# Lecture Notes: Substitutions in an Antibody Fv Against a Cold Shock Domain

Target, a bacterial protein containing a cold shock domain (CSD): MYGLLAIFWSLGFLSIIGYVYGRKIKRNFRGETGTIKWFDPSKGYGFLIRDKGGDLFVHLRSVQSQDRRKLKENTRVRFSVENTEKGPQAENIKII

Starting binder, an antibody Fv with VH and VL chains, each numbered sequentially: VH: EVQLVESGGGLVQPGKSLKLSCEASGFTVGNYWMHWVRQAPGRGLESVAYISQNSAIIKYADAVKGRFTVSRDNAKNLLFLQMNILKSEDTAMYYCARLNIPRNYWGQGTMVTVSS VL: DIQMTQSPSSLPASLGDRVTINCQASQDIGLNLNWYQQKPGKAPKLLIYYTSFLNDGVPSRFSGSGSGRDSSFTISSLESEDIGSYYCQQTAQHLRTFGPGTKLEIK

Predicted structure:
Amino acid sequence: MYGLLAIFWSLGFLSIIGYVYGRKIKRNFRGETGTIKWFDPSKGYGFLIRDKGGDLFVHLRSVQSQDRRKLKENTRVRFSVENTEKGPQAENIKII
Amino acid sequence: EVQLVESGGGLVQPGKSLKLSCEASGFTVGNYWMHWVRQAPGRGLESVAYISQNSAIIKYADAVKGRFTVSRDNAKNLLFLQMNILKSEDTAMYYCARLNIPRNYWGQGTMVTVSS
Amino acid sequence: DIQMTQSPSSLPASLGDRVTINCQASQDIGLNLNWYQQKPGKAPKLLIYYTSFLNDGVPSRFSGSGSGRDSSFTISSLESEDIGSYYCQQTAQHLRTFGPGTKLEIK
């Protein structure tokens, strides 16, 4: 009797630990990282290179206005990828 | 002005080794992904190797994996390609390049001839 | 490695012709494709990046299109200075492989 109850409590505790670490891991890996190759506010776009490979389009609207002059060559960023009619592009760009 | 100057090419016998160097000037090589690209006489362009700024990511073409090693010395603004167990198929002009969009920079190339 | 093919391998054309070169990748590369021009004895010159972006200083008669595995490059009206070899290059991976090339010649 008590051995089965101890097993259920242990499984429940491990499930809670897995849930908490799963949320922490998901939050820590939210988006992906890359490096700005160039960004020109007057042109309204630029490009980054993803850490996992490939160039990715950066639209001006995906960069907060206070950050636009800070997105210099080699700036490290975190972002998400949105698939559009014209192809994938970076979104929610944050300097890290 | 940005310049890339390759050196270390020459005539070597099959099975031997050769080390190519690329000296960068006009920019800090440590800020850029760098590439080695080769072109056999009368043939097309072939990517050989890729190395990230801090050497954390290195990739090779299948034809050279296990035989070639790319490296960099960012303090001296240098890029290297160690070529071991050379084959006649490795005969080509070897370029180092900064292949960023929109601006590409290529060296003049150094010729490697692998022949008995 | 992503394998790239090009067609045709050789393209004789007359001045003023519309010229089209096709490129295929062995897997989906999205829009990660560049086009280069190479003159004999010279380093390649980047003409078009990210499928359709015309590089600075490149004449507007050059264009690119495509997505996924299939891309094309077009010269709307061939000029004598356009003679040379043309290469596509995928940029979806760190190792950026090239197509085998297309040699553009005057008839």

Every structure and every outcome below is a structure prediction model's view of the interface, computed and never measured in a laboratory.

## Round 1: glutamine in place of Ile101 (VH)

When glutamine took the place of Ile101 in CDR-H3 of VH, predicted binding to the target held steady, and the reference stayed as it was. Ile101 had packed on the target's Phe47 and Asp55, and its backbone hydrogen-bonded to Trp38. Gln101 kept the backbone bond and gained a side-chain hydrogen bond to Asp55, but lost the packing. The polar gain probably offset the greasy loss.

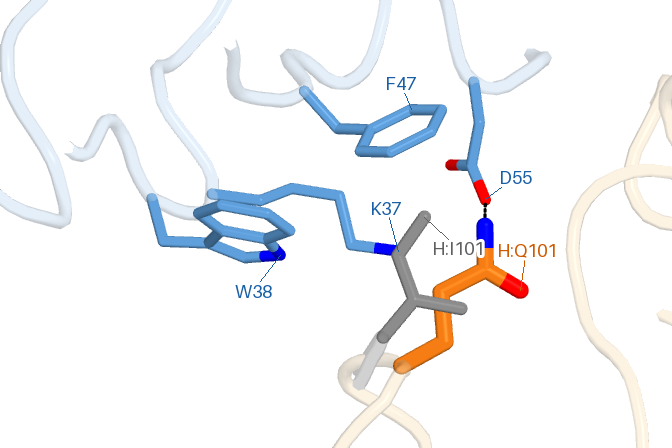
Close-up of glutamine in place of VH Ile101 near target residues Lys37, Trp38, Phe47 and Asp55, with the old side chain gray, the new one orange and the target blue. Each close-up shows one of several predicted models, with close polar atoms joined by dashes; the text goes by what most predictions agree on, which may be fewer bonds.

## Round 2: isoleucine in place of Phe53 and asparagine in place of Asp56 (VL)

Given isoleucine in place of Phe53 and asparagine in place of Asp56, both in CDR-L2, the model expected diminished binding, and neither was kept. Phe53 had packed on Tyr45, Phe47 and Phe57 of the target; Ile53 reached only Phe47. Position 56 had no steady contact before and only a marginal one with Lys43 after. The loss of an aromatic ring among aromatic neighbors is the likelier cause, though the pair was not separated.

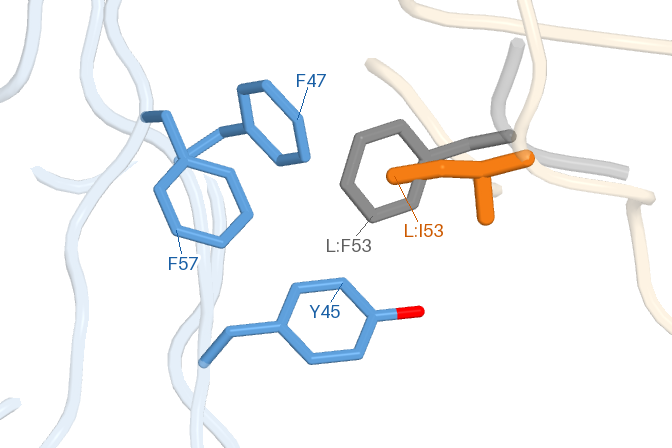
Close-up of isoleucine in place of VL Phe53, with target residues Tyr45, Phe47 and Phe57.

## Round 3: leucine in place of Ile101 (VH) and tyrosine in place of Asn32 (VL)

With leucine in place of Ile101 in VH and tyrosine in place of Asn32 in CDR-L1 of VL, the binder appeared, in the model, to bind the target more tightly. Both substitutions entered the reference. Asn32 had made only marginal contact with the target. Tyr32 packed on Asp55, Leu56, Phe57 and Pro88, and its side chain hydrogen-bonded to the backbone of Phe57 and Pro88. Leu101 kept the packing on Phe47 but lost the other contacts of Ile101. Tyr32 made the larger visible gain, which suggests, without proving, that it mattered more.

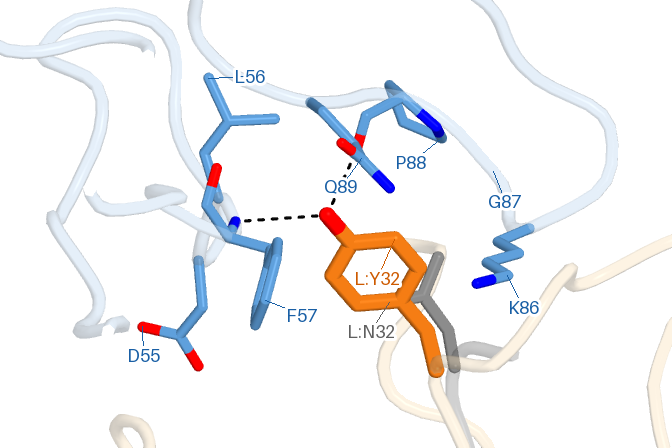
Close-up of tyrosine in place of VL Asn32, the old binder laid onto the new pose, with target residues including Asp55, Leu56, Phe57 and Pro88.

## Round 4: phenylalanine in place of Tyr49 and leucine in place of Tyr50 (VL)

The modeled complex suggested that phenylalanine in place of Tyr49 and leucine in place of Tyr50 greatly loosened binding relative to the reference, so both were dropped. Tyr49, a framework residue, had hydrogen-bonded to the target's Tyr45 and packed on Phe47; Tyr50, in CDR-L2, had packed on Phe47 and Phe57. The model could not place the double variant reliably, so its new contacts cannot be read. Phenylalanine lacks the hydroxyl and leucine lacks the ring, and either loss may have contributed.

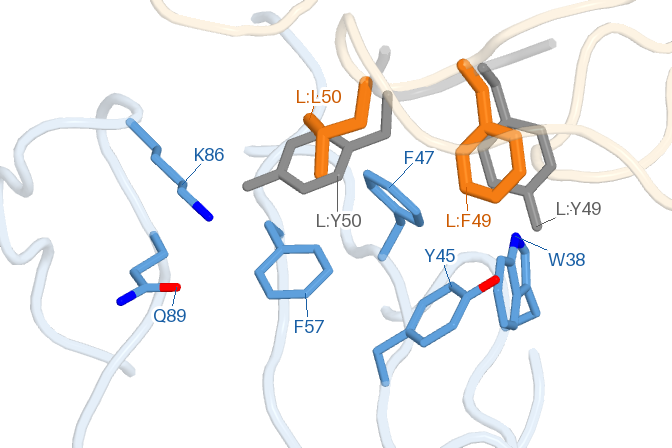
Close-up of phenylalanine in place of VL Tyr49 and leucine in place of VL Tyr50, with target residues including Tyr45, Phe47 and Phe57.

## Round 5: asparagine in place of Tyr50 (VL)

Binding was evaluated computationally for asparagine in place of Tyr50, which was predicted to hurt it badly; the reference did not change. Again no dependable placement emerged. This time the substitution stood alone, so the predicted damage belongs to position 50. A small polar side chain probably cannot replace a large aromatic one against Phe47 and Phe57.

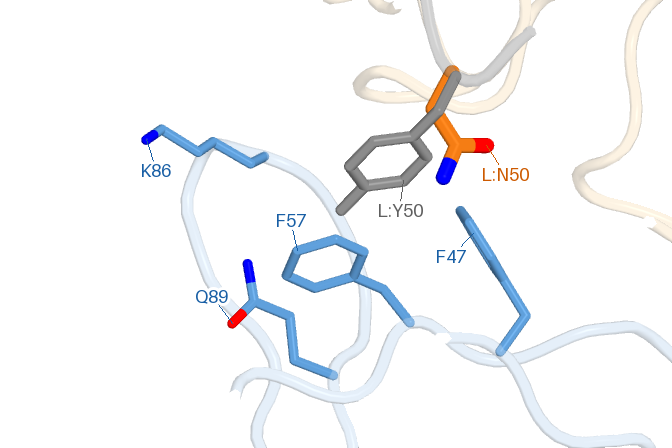
Close-up of asparagine in place of VL Tyr50, the variant laid onto the earlier design's pose, with target residues including Phe47 and Phe57.

## Round 6: leucine in place of Tyr32 and histidine in place of Tyr49 (VL)

The variant with leucine in place of Tyr32 and histidine in place of Tyr49 was predicted to bind the target far less tightly than the reference, and was set aside. His49 kept the hydrogen bond to Tyr45 and the packing on Phe47. Leu32 packed only on Asp55, and could not form the side-chain hydrogen bonds to the backbone of Phe57 and Pro88. The contacts therefore point toward position 32, but the two changes came together.

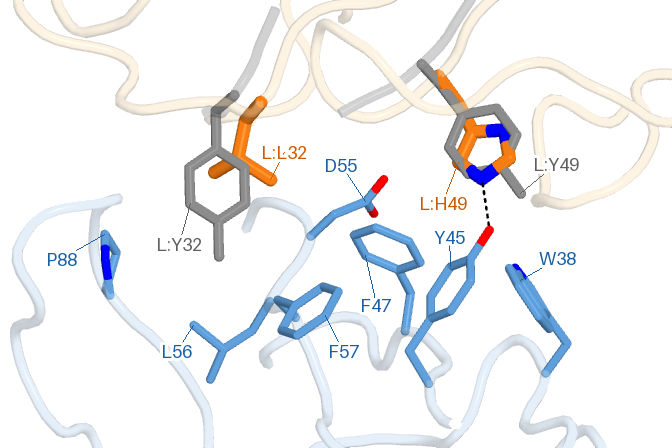
Close-up of leucine in place of VL Tyr32 and histidine in place of VL Tyr49, with target residues including Tyr45, Phe47, Phe57 and Pro88.

## Round 7: serine in place of Thr91 (VL)

When serine was introduced in place of Thr91 in CDR-L3, predicted binding improved, and Ser91 joined the reference. Thr91 had no steady contact with the target, and Ser91 had only a marginal one with Asp55. Serine is slightly smaller, but the contacts do not explain the gain.

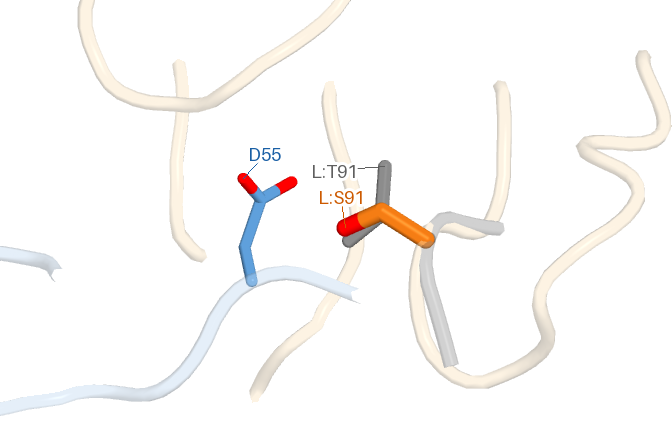
Close-up of serine in place of VL Thr91, with target residue Asp55.

## Round 8: leucine in place of Tyr32 and leucine in place of Phe53 (VL)

Given leucine in place of both Tyr32 and Phe53, the model expected much weaker binding, and the reference stood. Tyr32 lost its hydrogen bonds to the backbone of Phe57 and Pro88, along with its packing on Gly87 and Pro88; Leu32 packed on Asp55 instead. Leu53 kept Tyr45 but lost Phe57. A new salt bridge from Asp56 of VL to the target's Lys43 did not make up for this. Two aromatic rings were lost at once, so the blame cannot be divided.

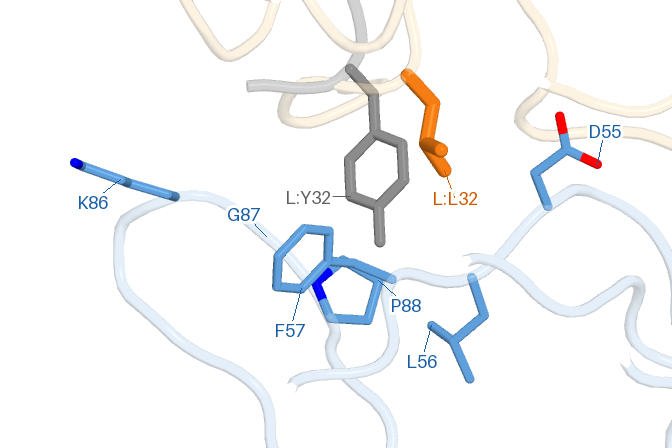
Close-up of leucine in place of VL Tyr32, with target residues including Asp55, Phe57, Gly87 and Pro88.

## Round 9: glutamate in place of Gly30 and asparagine in place of Tyr32 (VL)

With glutamate in place of Gly30 and asparagine in place of Tyr32, both in CDR-L1, the binder appeared, in the model, to bind the target far less tightly. Neither was carried forward. Glu30 formed a salt bridge with the target's Arg50 and packed on Pro88. Asn32 turned to Gly54 and Asp55, giving up the contacts Tyr32 had made with Phe57, Gly87 and Pro88. The whole pose shifted. The new charge pair evidently did not compensate, though the shift blurs any finer reading.

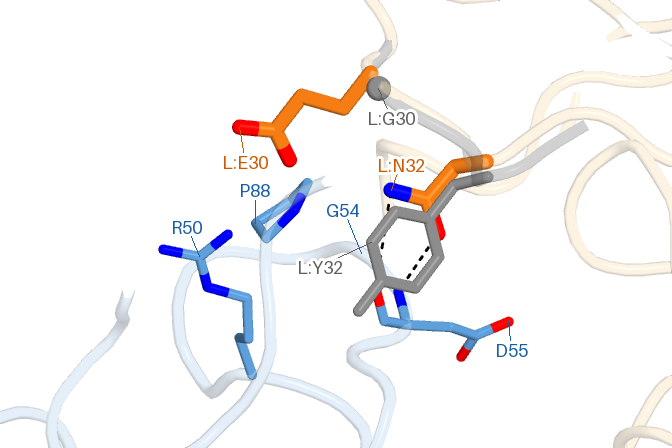
Close-up of glutamate in place of VL Gly30 and asparagine in place of VL Tyr32, the old binder laid onto the new pose, with target residues Arg50, Gly54, Asp55 and Pro88.

## Round 10: phenylalanine in place of Trp33 (VH)

The modeled complex suggested that phenylalanine in place of Trp33 in CDR-H1 greatly loosened binding relative to the reference, which was retained. Trp33 had packed on Ile49, Lys52 and Gly53 of the target; Phe33 reached only Ile49. The backbone hydrogen bond from neighboring Asn31 to Lys37 also vanished. Phenylalanine is aromatic too, so the smaller ring was probably the problem.

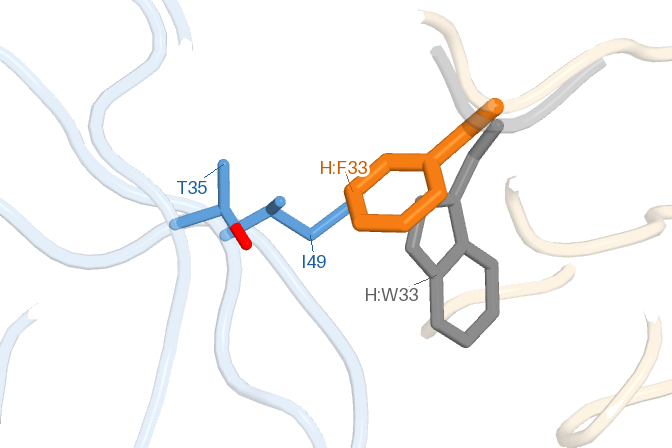
Close-up of phenylalanine in place of VH Trp33, the old binder laid onto the new pose, with target residues Thr35 and Ile49.

## Round 11: methionine in place of Tyr50 (VL)

Binding was evaluated computationally for methionine in place of Tyr50, which was predicted to hurt it badly, and Tyr50 remained. Met50 still packed on both Phe47 and Phe57, so the listed contacts do not account for the result. A flexible, non-aromatic chain may simply be a poorer partner for those rings.

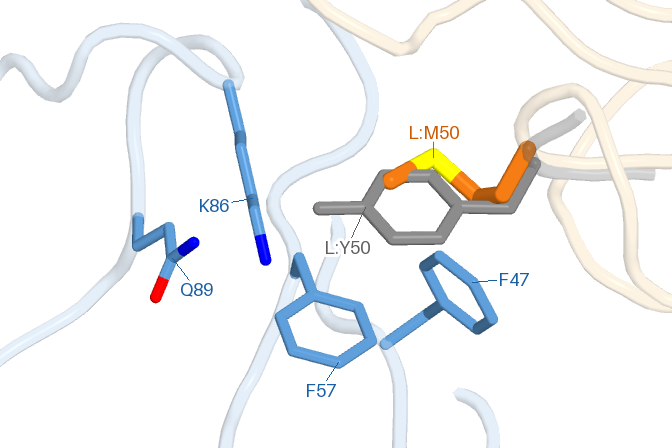
Close-up of methionine in place of VL Tyr50, with target residues including Phe47 and Phe57.

## Round 12: tryptophan in place of Asn31 (VH) and alanine in place of Leu31 (VL)

The variant with tryptophan in place of Asn31 in VH and alanine in place of Leu31 in VL was predicted to bind about as tightly as the reference, which was left unchanged. Trp31 kept the backbone hydrogen bond to Lys37 and added packing on Glu73 and Asn74. Ala31 kept both the backbone-to-backbone hydrogen bond and the packing on Lys86. A large ring over polar residues may add little.

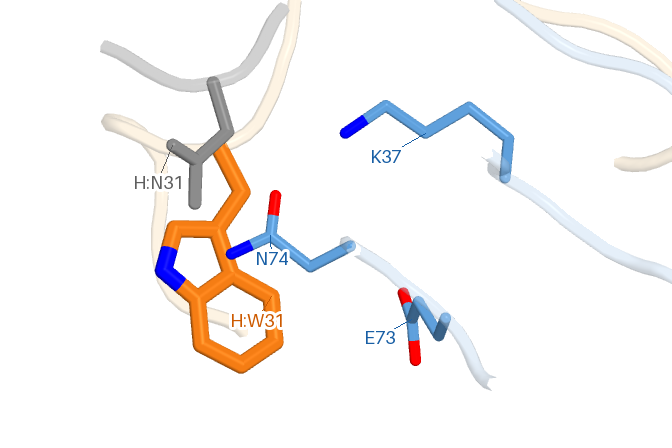
Close-up of tryptophan in place of VH Asn31, with target residues Lys37, Glu73 and Asn74.

## Round 13: leucine in place of Ser91 and tyrosine in place of Arg96 (VL)

When leucine in place of Ser91 and tyrosine in place of Arg96, both in CDR-L3, were introduced, predicted binding improved, and both entered the reference. Arg96 had formed a salt bridge with the target's Asp55. Tyr96 replaced it with side-chain hydrogen bonds to Asp55, one of them to its backbone. Leu91, like Ser91, made only marginal contact with Asp55. Tyrosine can hydrogen-bond without carrying a charge, which may have suited this spot, but the share of each substitution is unknown.

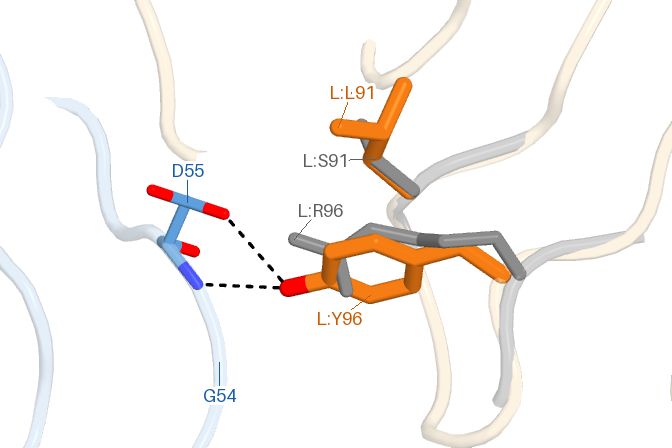
Close-up of leucine in place of VL Ser91 and tyrosine in place of VL Arg96, with target residues Gly54 and Asp55.

## Round 14: lysine in place of Leu101 and glutamate in place of Arg103 (VH)

Given lysine in place of Leu101 and glutamate in place of Arg103, both in CDR-H3, the model expected diminished binding, and the reference held. Leu101 had packed on Phe47 and Asp55, with a backbone hydrogen bond to Asp55. Lys101 moved to Trp38 and Glu73, forming a salt bridge with Glu73, and the pose shifted. Arg103 had been marginal, and Glu103 had no steady contact. Losing the greasy contact with Phe47 probably cost more than the salt bridge returned.

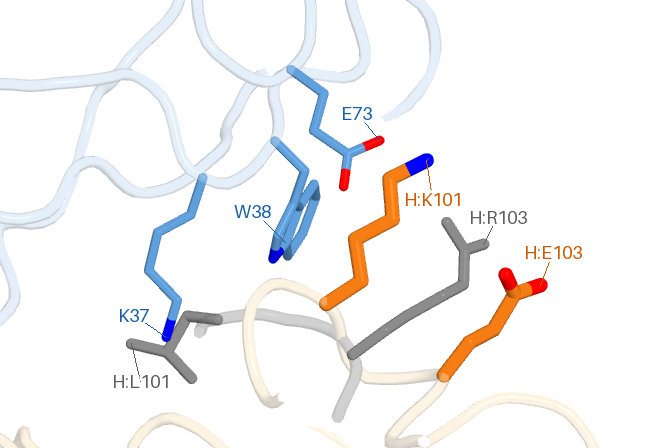
Close-up of lysine in place of VH Leu101 and glutamate in place of VH Arg103, the old binder laid onto the new pose, with target residues Lys37, Trp38 and Glu73.

## Round 15: tyrosine in place of Leu101 (VH)

With tyrosine in place of Leu101, the binder appeared, in the model, to bind the target less tightly, and Leu101 stayed. Tyr101 still packed on Phe47 and Asp55 and gained a side-chain hydrogen bond to Asp55. Nearby, however, Asn31 and Tyr32 of VH lost contacts with Lys37, and Trp33 lost its packing on Lys52. The bulkier side chain may have disturbed its neighbors.

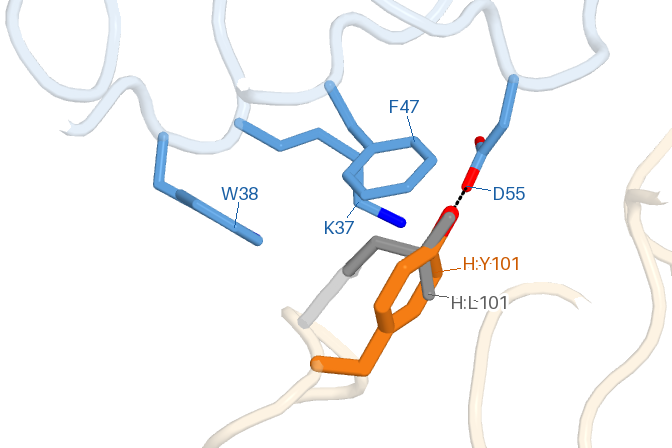
Close-up of tyrosine in place of VH Leu101, the old binder laid onto the new pose, with target residues Lys37, Trp38, Phe47 and Asp55.

## Round 16: threonine in place of Gln93 (VL)

The modeled complex suggested that threonine in place of Gln93 in CDR-L3 loosened binding relative to the reference, so it was not adopted. Neither residue had a steady contact with the target. Elsewhere, Tyr96 lost its hydrogen bond to the backbone of Asp55 and Trp33 of VH lost its packing on Lys52, while Phe53 gained packing on Phe47 and Phe57. Any effect was probably indirect, and the contacts do not settle it.

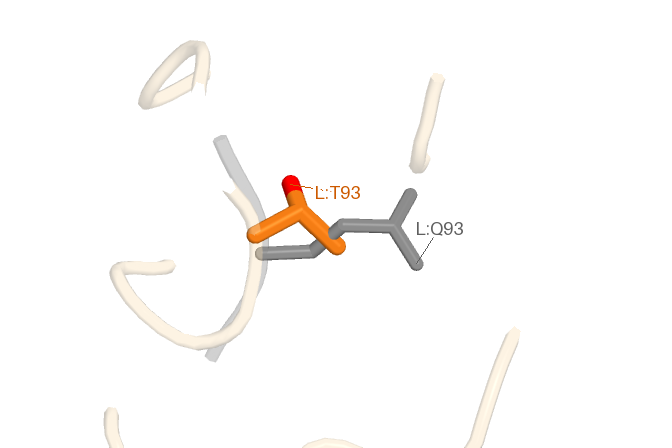
Close-up of threonine in place of VL Gln93, with no target residue close enough to be drawn.

## The final design

The best design overall was the one reached in Round 13, predicted to bind far better than the starting binder. It carries leucine at VH 101 and, in VL, tyrosine at 32, leucine at 91 and tyrosine at 96.

Final binder, VH and VL: VH: EVQLVESGGGLVQPGKSLKLSCEASGFTVGNYWMHWVRQAPGRGLESVAYISQNSAIIKYADAVKGRFTVSRDNAKNLLFLQMNILKSEDTAMYYCARLNLPRNYWGQGTMVTVSS VL: DIQMTQSPSSLPASLGDRVTINCQASQDIGLYLNWYQQKPGKAPKLLIYYTSFLNDGVPSRFSGSGSGRDSSFTISSLESEDIGSYYCQQLAQHLYTFGPGTKLEIK

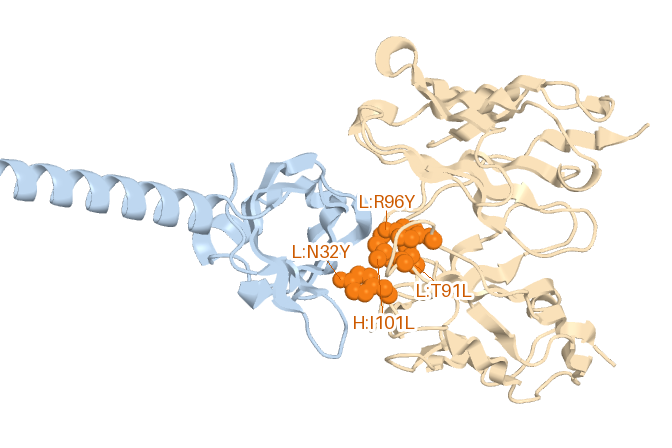
The whole final complex, with the target pale blue, the binder pale orange, and the side chains that differ from the start shown as orange spheres.

## What this target wants from a binder

The predictions favor aromatic side chains around the target's Phe47, Phe57 and Pro88. Tyr50 of VL is the clearest case: asparagine and methionine each failed there alone in the model. Tyr32 of VL looks nearly as important, since leucine and asparagine both accompanied large predicted losses, though always beside another substitution. Phe53 of VL probably belongs to the same group, with the same caution. Tyr49 was never tested alone.

On the VH side, the predictions favor the full width of tryptophan at position 33, where even phenylalanine fell far short. At position 101 they favor a medium-sized greasy residue such as leucine against Phe47. Glutamine matched isoleucine there in the original design, but tyrosine did worse than leucine, as did lysine when paired with a second change.

Near Asp55, tyrosine at VL 96 appears to serve better than arginine, although it arrived together with Leu91. The predictions advise against trading aromatic contacts for new salt bridges: those to Lys43, Arg50 and Glu73 all appeared in variants that lost ground. They also warn against counting contacts alone, since Trp31 of VH added packing without a predicted gain, and Thr91 and Gln93 of VL mattered without firmly touching the target.